# Nanobody design notes: the helix and loop site of a DUF6398 domain protein

This site poses a mixed chemical problem. A greasy patch on the target lies next to acidic and basic side chains, so a binder has to bury nonpolar surface while still giving the nearby charges suitable partners. The target is a DUF6398 domain-containing protein from Phycisphaerae bacterium, and the binder is a nanobody, a single antibody domain that makes contact mainly through its three CDR loops.

Everything below about structure or binding was computed; none of it was measured in a laboratory.

Target sequence: MAAQPQIDERSCRESLERFFGDHPDTATQRRALKALRLLAACETPLRGKPEGWAAGIIYSLANQDRRACGVPGLLNSEVEALFGVSIGTIRKRAAQIERLLAV

Starting nanobody: QVQLQESGGGVVGPGGSLRLACAFSGRTSSIYLAAWFRQTPGEERDFVAAIFLSDGGTSYGDFVEGRFTITRDNAKNTVNLQMNFLKPEDTADYYCAAFVKLPSGGSKAYWGQGTQVTVSS

Backbone model:
């Protein structure tokens, strides 16, 4: 049985820390880092750019809080530039995160 | 206010290179993030590359595959996109964007007019 890559937790954490350095929100940052730790403990392979997973975490938290599309206070193009991934990828990863962590 | 002016677009053969520049003017010290996007008619805008003005960190869209490099020239107050190994799929209007945080906590984006890149097959 071949091993599959886990999420790159260090790179994802660095991406989250950069985001919250530019957009201070201590409560959301704590939730994001907790979500990252939970994802890192999953055995499901989470392939792709770690920045996309960081964006997915932020996006999923924003949706939980507001039941809205997008990240409050940010343009979709701004979110794409901040994390270096398309909005379609971010939405897909947010949905996957929500499924993985709902249990 | 921030004004952006793109330049450097043109026509090139497959495998060729172009260098795009985005010159900033106005209140440029308020910019925290700069980026390039591209768009073909009838399609959504694609993210190409970004640079954080605080620490110079960069990121690229997946389709770039190491072919493009975004850099900042502080002396000229520009952000450049070096595009190598161009493919016909890279044909598009290329737009630079600058993002500014508002005191209210939101953001505002400023866009250039775009510069056309055409890669003929």

Residues are numbered sequentially along each chain as shown, not by an antibody scheme.

## The site and the starting interface

The target's Ala81, Leu82, Phe83 and Leu75 supplied nonpolar surface. Around them stood acidic Asp22, Glu51, Glu78 and Glu80, and basic Arg18 and Lys49. In the starting model, the binder's Leu33, Phe47, Ala50 and Phe52 covered much of the greasy patch, while Phe99 lay on the target's Ser77 and Glu78. Binder Tyr32 and Ser107 hydrogen-bonded to Glu78, and Lys101 reached Asp22. Each round tested replacements on the best design so far, called the parent.

## p.Ala35Leu

When p.Ala35Leu was applied, contact with the target was predicted to weaken greatly, and the parent was kept. Ala35, in CDR1, had only grazed the target's Ala81. The model could not place Leu35 with any confidence, so its contacts cannot be read. One inference is that the larger side chain was too bulky for this spot.

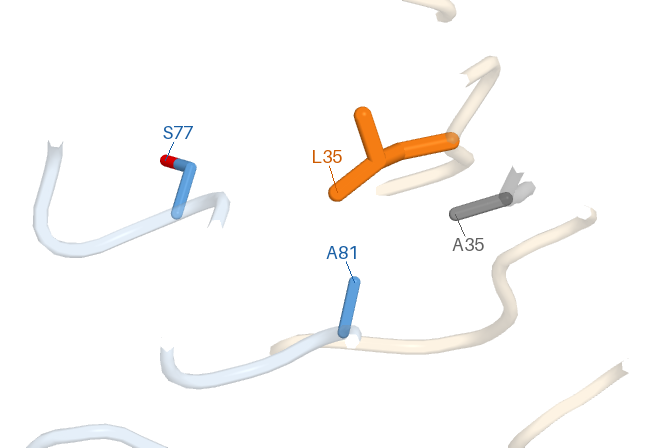
Close-up of p.Ala35Leu with the old side chain in gray, the new one in orange and the target's Ser77 and Ala81 in blue. Dashes in these pictures mark polar contacts in a single prediction; the text goes by what most predictions agree on, which may be fewer bonds.

## p.Phe52Tyr

The p.Phe52Tyr variant showed essentially unchanged predicted binding to the target, so the parent stayed. Phe52, in CDR2, lay against the target's Arg18 and Leu82. Tyr52 kept the contact with Leu82 but lost the one with Arg18. The added hydroxyl found no hydrogen bond on the target, which may be why it brought no gain.

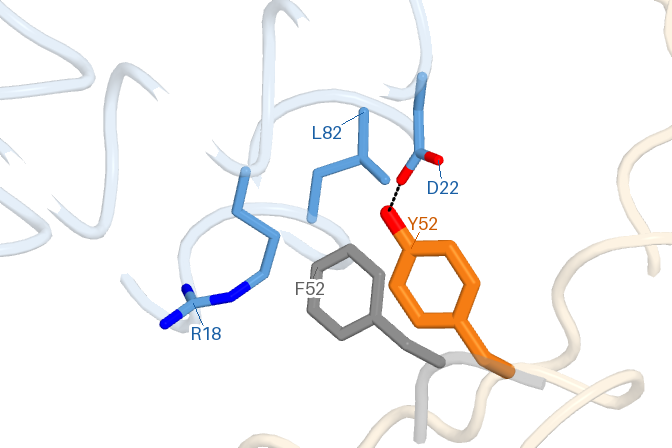
Close-up of p.Phe52Tyr with the target's Arg18, Asp22 and Leu82.

## p.Leu33Val + p.Phe99Tyr

The p.Leu33Val + p.Phe99Tyr variant was built from the parent. Toward the target, it was predicted to be neither stronger nor weaker, and it was not carried forward. In CDR1, Val33 only skimmed the target's Ala81 and Leu82, where Leu33 had rested firmly. In CDR3, Tyr99 kept Phe99's contacts with Ser77 and Glu78, and added Leu75 and a hydrogen bond to Ser77. Gains at one position may have offset losses at the other, but the pair cannot be separated here.

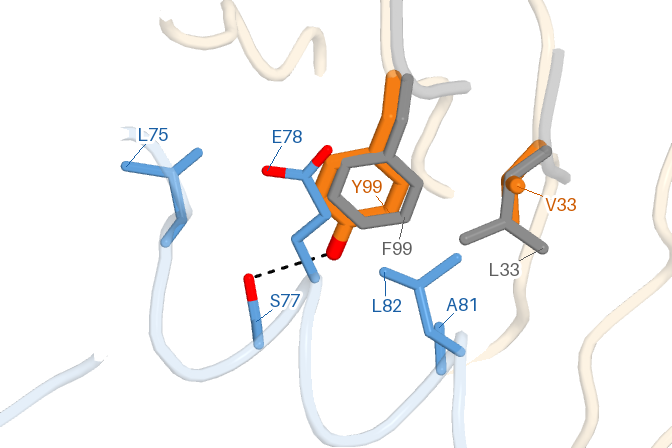
Close-up of p.Leu33Val and p.Phe99Tyr with the target's Leu75, Ser77, Glu78, Ala81 and Leu82.

## p.Phe99Leu + p.Lys101Leu

Adding p.Phe99Leu + p.Lys101Leu to the binder was predicted to make binding much weaker, and the parent remained in place. Both positions are in CDR3. Phe99 had covered the target's Ser77 and Glu78, while Lys101 had lain against Asp22 and hydrogen-bonded to its backbone. Neither leucine could be placed reliably. The pair removed an aromatic ring and a positive charge facing an acidic residue, a plausible source of the loss, though this round could not apportion it.

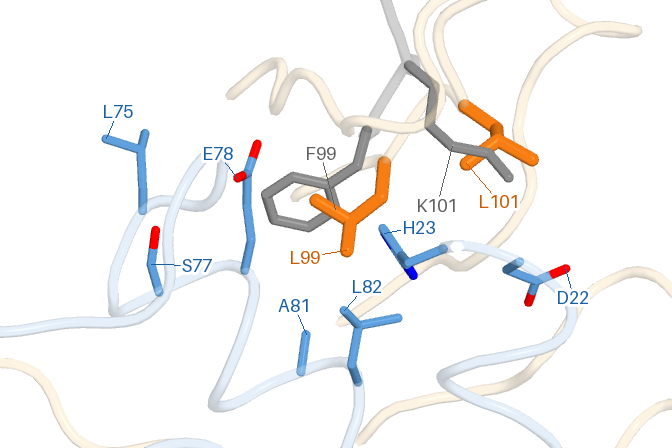
Close-up of p.Phe99Leu and p.Lys101Leu with the target's Asp22, His23, Leu75, Ser77, Glu78, Ala81 and Leu82.

## p.Ser59Glu

Per the model, p.Ser59Glu probably left recognition of the target intact, and the parent was retained. Ser59, in CDR2, had hydrogen-bonded to the backbone of the target's Ala81. Glu59 gave that up for a salt bridge with Arg18 and contact with Phe83 and Gly84, but it also sat near Glu51. Repulsion between the two acids may have cancelled the benefit of the new contacts.

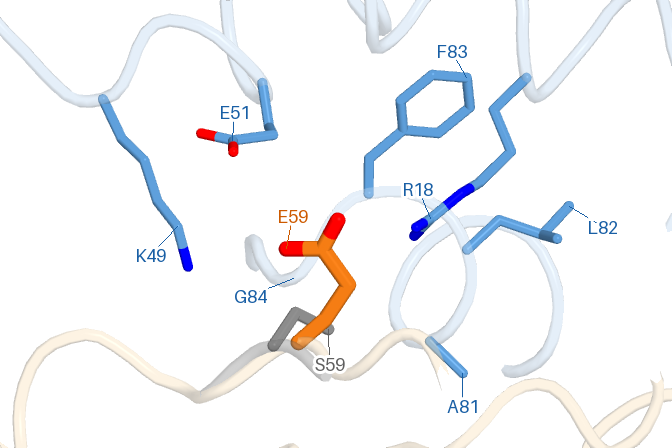
Close-up of p.Ser59Glu with the target's Arg18, Lys49, Glu51, Ala81, Leu82, Phe83 and Gly84.

## p.Ser59Arg

Taken on its own, p.Ser59Arg appeared to favor binding strongly in the prediction, and this variant became the new parent. The serine's hydrogen bond to Ala81 was replaced by a broader set of contacts. Arg59 lay along the target's Glu51, Leu82, Phe83 and Gly84, and its side chain hydrogen-bonded to the backbone of Leu82. It also came near Arg18, a like charge. A long, positively charged side chain beside Glu51 probably outweighed that drawback.

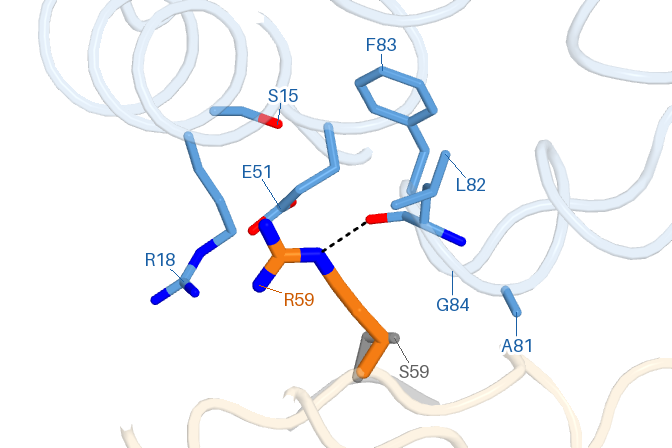
Close-up of p.Ser59Arg with the target's Ser15, Arg18, Glu51, Ala81, Leu82, Phe83 and Gly84.

## p.Lys108Ala

When p.Lys108Ala was applied to the Arg59 parent, contact with the target was predicted to persist about unchanged, and the replacement was not adopted. Lys108, in CDR3, had made only marginal contact with the target's Leu75, and Ala108 did the same. The lysine's length and charge were evidently doing little in the model, so there was little to lose.

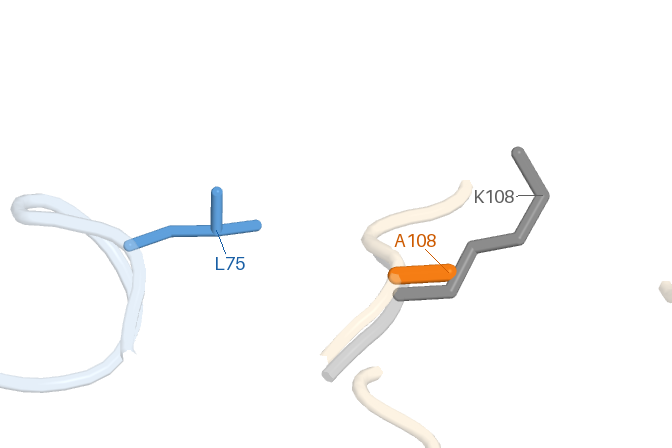
Close-up of p.Lys108Ala with the target's Leu75.

## p.Leu33Thr + p.Lys101Asn

The p.Leu33Thr + p.Lys101Asn variant showed much reduced predicted binding to the target, so the parent stood. Thr33, in CDR1, merely brushed the target's Ala81 and Leu82, which Leu33 had covered. In CDR3, Asn101 lost Lys101's contact with Asp22. Nearby, binder Tyr32 let go of Asp22, His23 and Leu82. Less nonpolar cover and a missing positive charge both fit the loss, but their shares are unknown.

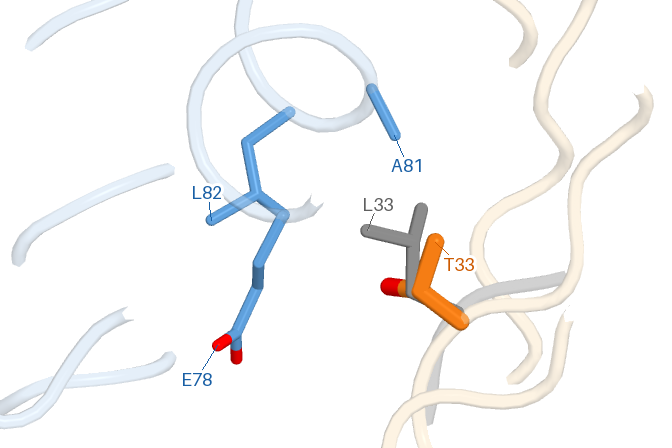
Close-up of p.Leu33Thr with the target's Glu78, Ala81 and Leu82.

## p.Asp55Asn

The p.Asp55Asn variant was built from the parent. Toward the target, it was predicted to be the weaker binder, and it was dropped. Asp55, in CDR2, had formed a salt bridge with the target's Arg18; Asn55 made no lasting contact. Asparagine is similar in size but uncharged, so the missing charge is the likeliest reason. Binder Tyr32 also lost contacts with Asp22 and His23, and new contacts elsewhere did not make up the difference.

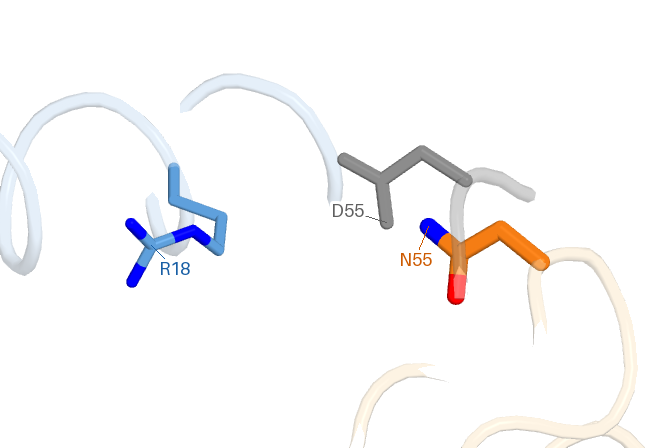
Close-up of p.Asp55Asn with the target's Arg18.

## p.Gly57Val + p.Ala109Asn

Adding p.Gly57Val + p.Ala109Asn to the binder was predicted to make binding tighter, and the double variant became the parent. In CDR2, Gly57 had hardly met the target's Arg18, whereas Val57 lay against it. In CDR3, Asn109 likewise turned Ala109's slight touch on Leu75 into a fuller contact. Arg59 now formed a salt bridge with Glu51, though it lost its contact with Leu82's side. Larger side chains at both positions probably filled space better, but neither can be given the credit alone.

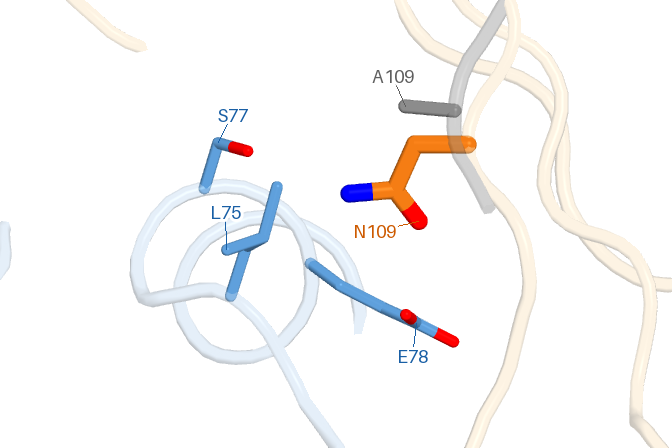
Close-up of p.Ala109Asn with the target's Leu75, Ser77 and Glu78.

## p.Leu53Met

Per the model, p.Leu53Met probably left recognition of the target intact, and the parent was unchanged. Leu53 is in CDR2 but had no steady contact with the target, and Met53 had none either. Exchanging one nonpolar side chain for another away from the interface would be expected to matter little.

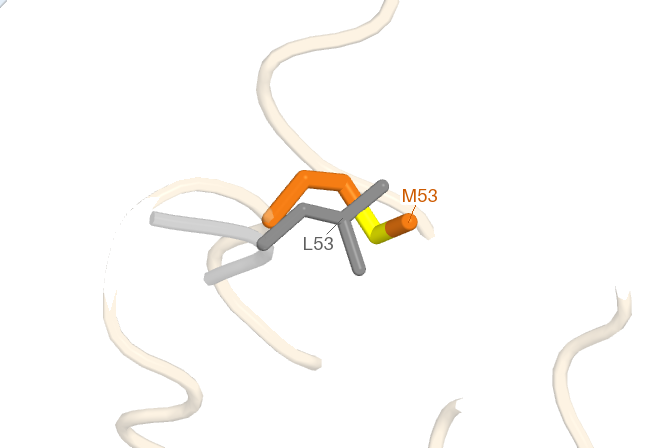
Close-up of p.Leu53Met, with no target residue near enough to be drawn.

## p.Phe52Trp

Taken on its own, p.Phe52Trp appeared to favor binding in the prediction, and it was carried forward as the new parent. Trp52 kept Phe52's contacts with the target's Arg18 and Leu82 and added a hydrogen bond to Asp22. Arg59 still lay against Glu51, though no longer in a salt bridge. The inferred advantage is a larger aromatic surface that also offers a polar group, a combination that Tyr52 had not turned into a target hydrogen bond.

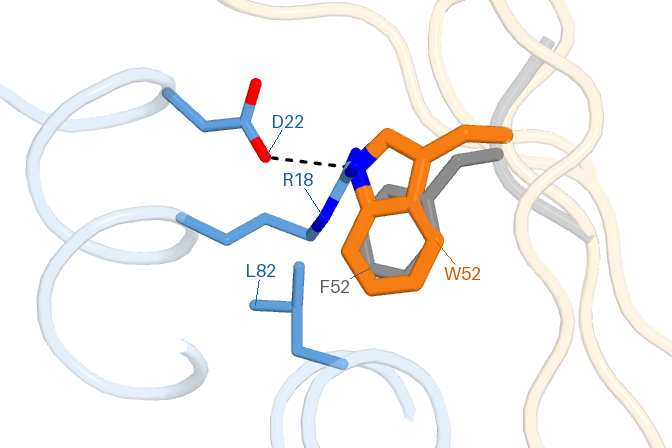
Close-up of p.Phe52Trp with the target's Arg18, Asp22 and Leu82.

## p.Lys101Arg

When p.Lys101Arg was applied, contact with the target was predicted to persist nearly unchanged, and the parent was kept. By this stage Lys101, in CDR3, formed a salt bridge with the target's Asp22 and touched His23. Arg101 reproduced all of these contacts. The two side chains carry the same charge, which probably explains the even result.

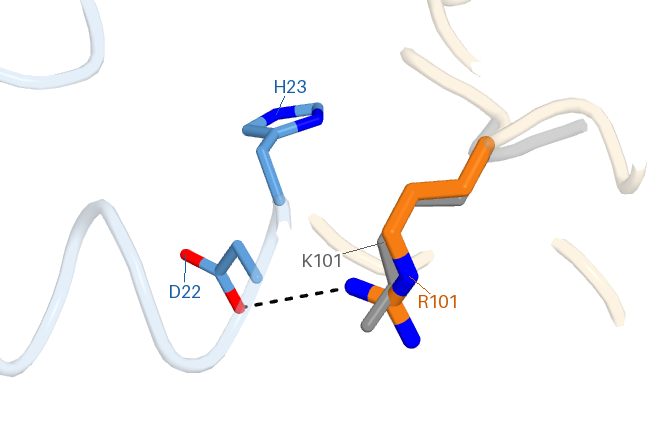
Close-up of p.Lys101Arg with the target's Asp22 and His23.

## p.Leu33Gln + p.Trp52Phe

The p.Leu33Gln + p.Trp52Phe variant showed much reduced predicted binding to the target and was not carried forward. Gln33 still touched the target's Ala81 and Leu82 and even gained a hydrogen bond to Ala81's backbone. Phe52 gave up Trp52's bond to Asp22, and binder Tyr32 lost several contacts. Since p.Trp52Phe alone would restore the previous parent, which was only moderately behind, much of the drop probably came from placing a polar side chain at 33.

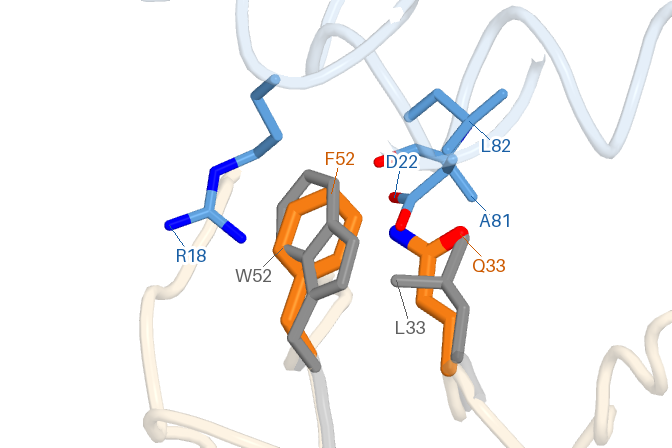
Close-up of p.Leu33Gln and p.Trp52Phe with the target's Arg18, Asp22, Ala81 and Leu82.

## p.Phe99Leu

The p.Phe99Leu variant was built from the parent. Toward the target, it was predicted to be by far the weaker binder, and the parent held. Phe99 had lain against the target's Glu78 and Ala81; Leu99 kept only Glu78. Binder Tyr32, Leu33 and Arg59 also lost contacts with Glu78, Ala81 and Leu82. This round isolated the leucine at 99, and the loss suggests that a smaller, non-aromatic side chain could not do the ring's work.

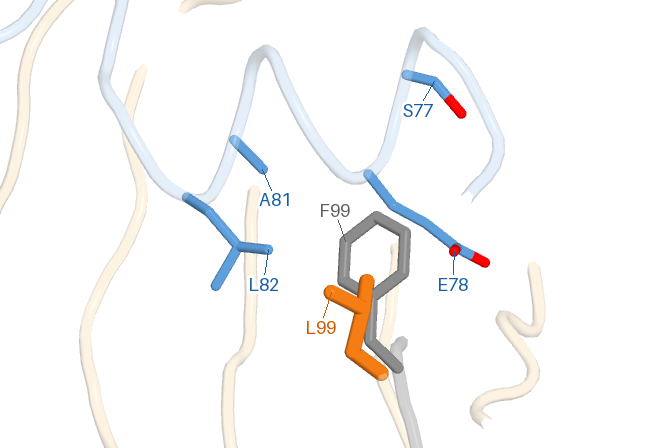
Close-up of p.Phe99Leu with the target's Ser77, Glu78, Ala81 and Leu82.

## p.Phe99Val + p.Asn109Tyr

Adding p.Phe99Val + p.Asn109Tyr to the binder was predicted to make binding much weaker, so the parent remained. Val99 scarcely met the target's Glu78 and lost Ala81. Tyr109, also in CDR3, gained contact with Glu78 and hydrogen bonds to the backbones of Ser77 and Glu78 while keeping Leu75. Those gains did not rescue the design. The loss of aromatic bulk at 99 is a likely contributor, but the effect of Tyr109 was not isolated.

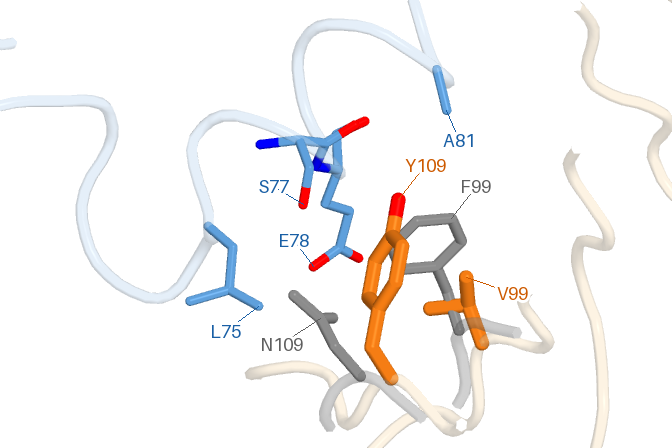
Close-up of p.Phe99Val and p.Asn109Tyr with the target's Leu75, Ser77, Glu78 and Ala81.

## p.Leu33Arg

Per the model, p.Leu33Arg probably impaired recognition of the target severely, and the parent was kept. Leu33 had covered the target's Ala81 and Leu82 from CDR1. Arg33 had no dependable predicted placement, so no replacement contacts can be described. A long, charged side chain was probably a poor match for this nonpolar spot.

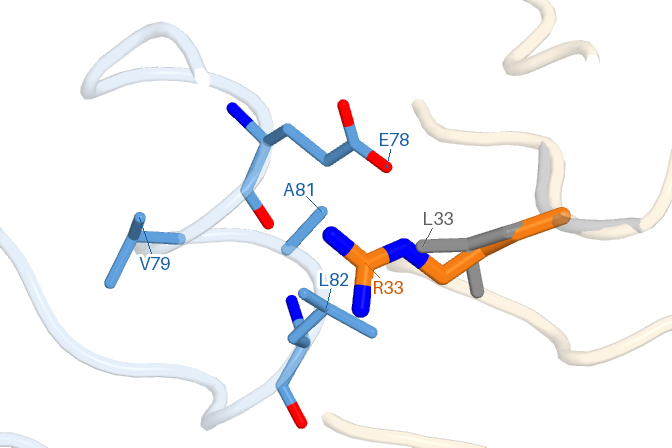
Close-up of p.Leu33Arg, laid onto the earlier design's pose, with the target's Glu78, Val79, Ala81 and Leu82.

## p.Val57Ile + p.Phe99His

Taken together, p.Val57Ile + p.Phe99His appeared to disfavor binding in the prediction, and the parent was retained. In CDR2, Ile57 kept Val57's contact with the target's Arg18. In CDR3, His99 still touched Glu78 but lost Ala81. Histidine's smaller, more polar ring may have suited that position less well than phenylalanine, although the two replacements were not tested apart.

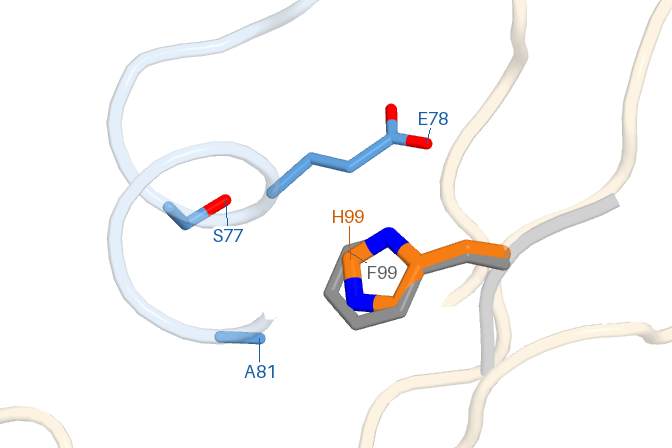
Close-up of p.Phe99His with the target's Ser77, Glu78 and Ala81.

## p.Arg59Ser + p.Phe99Tyr

When p.Arg59Ser + p.Phe99Tyr was applied, contact with the target was predicted to weaken, and the parent stayed in place. Ser59 returned to a hydrogen bond with Ala81's backbone but gave up Arg59's contacts with the target's Glu51, Leu82, Phe83 and Gly84. Tyr99 gained a hydrogen bond to Ser77 and lost Ala81. Losing the long, positive side chain at 59 probably mattered, in keeping with the earlier gain from adding it, but Tyr99's share is unclear.

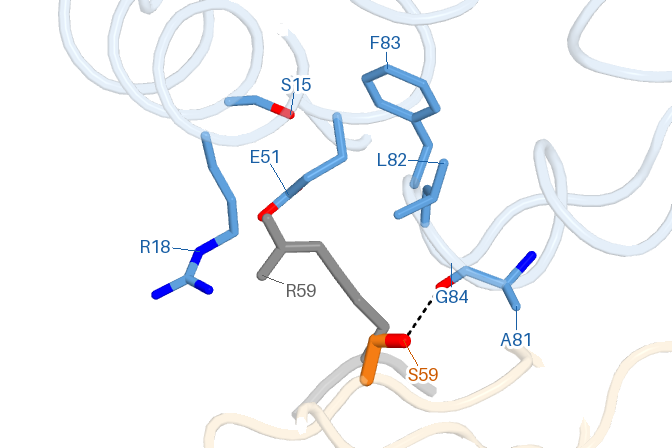
Close-up of p.Arg59Ser with the target's Ser15, Arg18, Glu51, Ala81, Leu82, Phe83 and Gly84.

## The final design

The last parent was the best design overall, and was predicted to bind far better than the starting nanobody. It carried p.Phe52Trp, p.Gly57Val, p.Ser59Arg and p.Ala109Asn. Its interface was modelled with confidence, but whether it binds in reality is unknown.

Final nanobody: QVQLQESGGGVVGPGGSLRLACAFSGRTSSIYLAAWFRQTPGEERDFVAAIWLSDGVTRYGDFVEGRFTITRDNAKNTVNLQMNFLKPEDTADYYCAAFVKLPSGGSKNYWGQGTQVTVSS

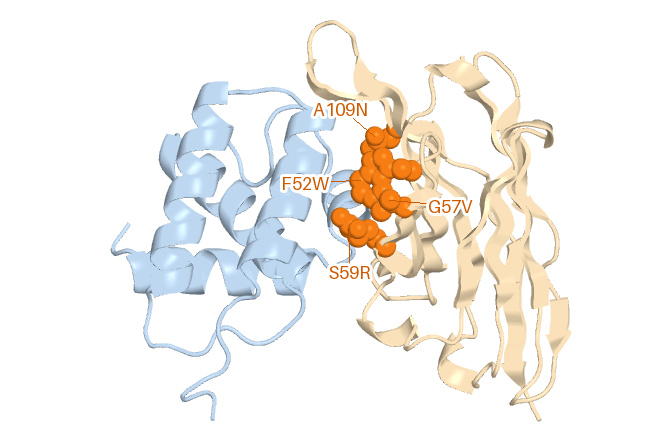
The whole final complex, with the target in pale blue, the binder in pale orange and the side chains that differ from the start as orange spheres.

## What this target wants from a binder

The predictions favor a nonpolar center with charges matched around it. At binder position 33, leucine suited the target's Ala81 and Leu82. Valine was tolerated alongside Tyr99, whereas arginine alone, and threonine or glutamine in pairs, went with large predicted losses. Position 35 favored small alanine over leucine.

Position 99 favored a full-sized aromatic. Leucine alone was strongly disfavored, and valine and histidine fared poorly in pairs. Tyrosine's results were mixed and never isolated. At 52, tryptophan was favored over phenylalanine, while tyrosine offered no gain over phenylalanine.

Around that center, the predictions favor arginine at 59, near the target's Glu51; glutamate and serine there did less. They also favor aspartate at 55, opposite Arg18, and a positive charge at 101, opposite Asp22, where lysine and arginine performed alike. The losses with Leu101 and Asn101 both came in pairs, so the cost of removing that charge is less certain.

Val57 and Asn109 helped as a pair, with their separate value unknown. Positions 53 and 108 tolerated the replacements tried and look like poor places to seek gains. The main things to avoid are polar or charged side chains at 33, shrinking the ring at 99, and giving up the charge at 55.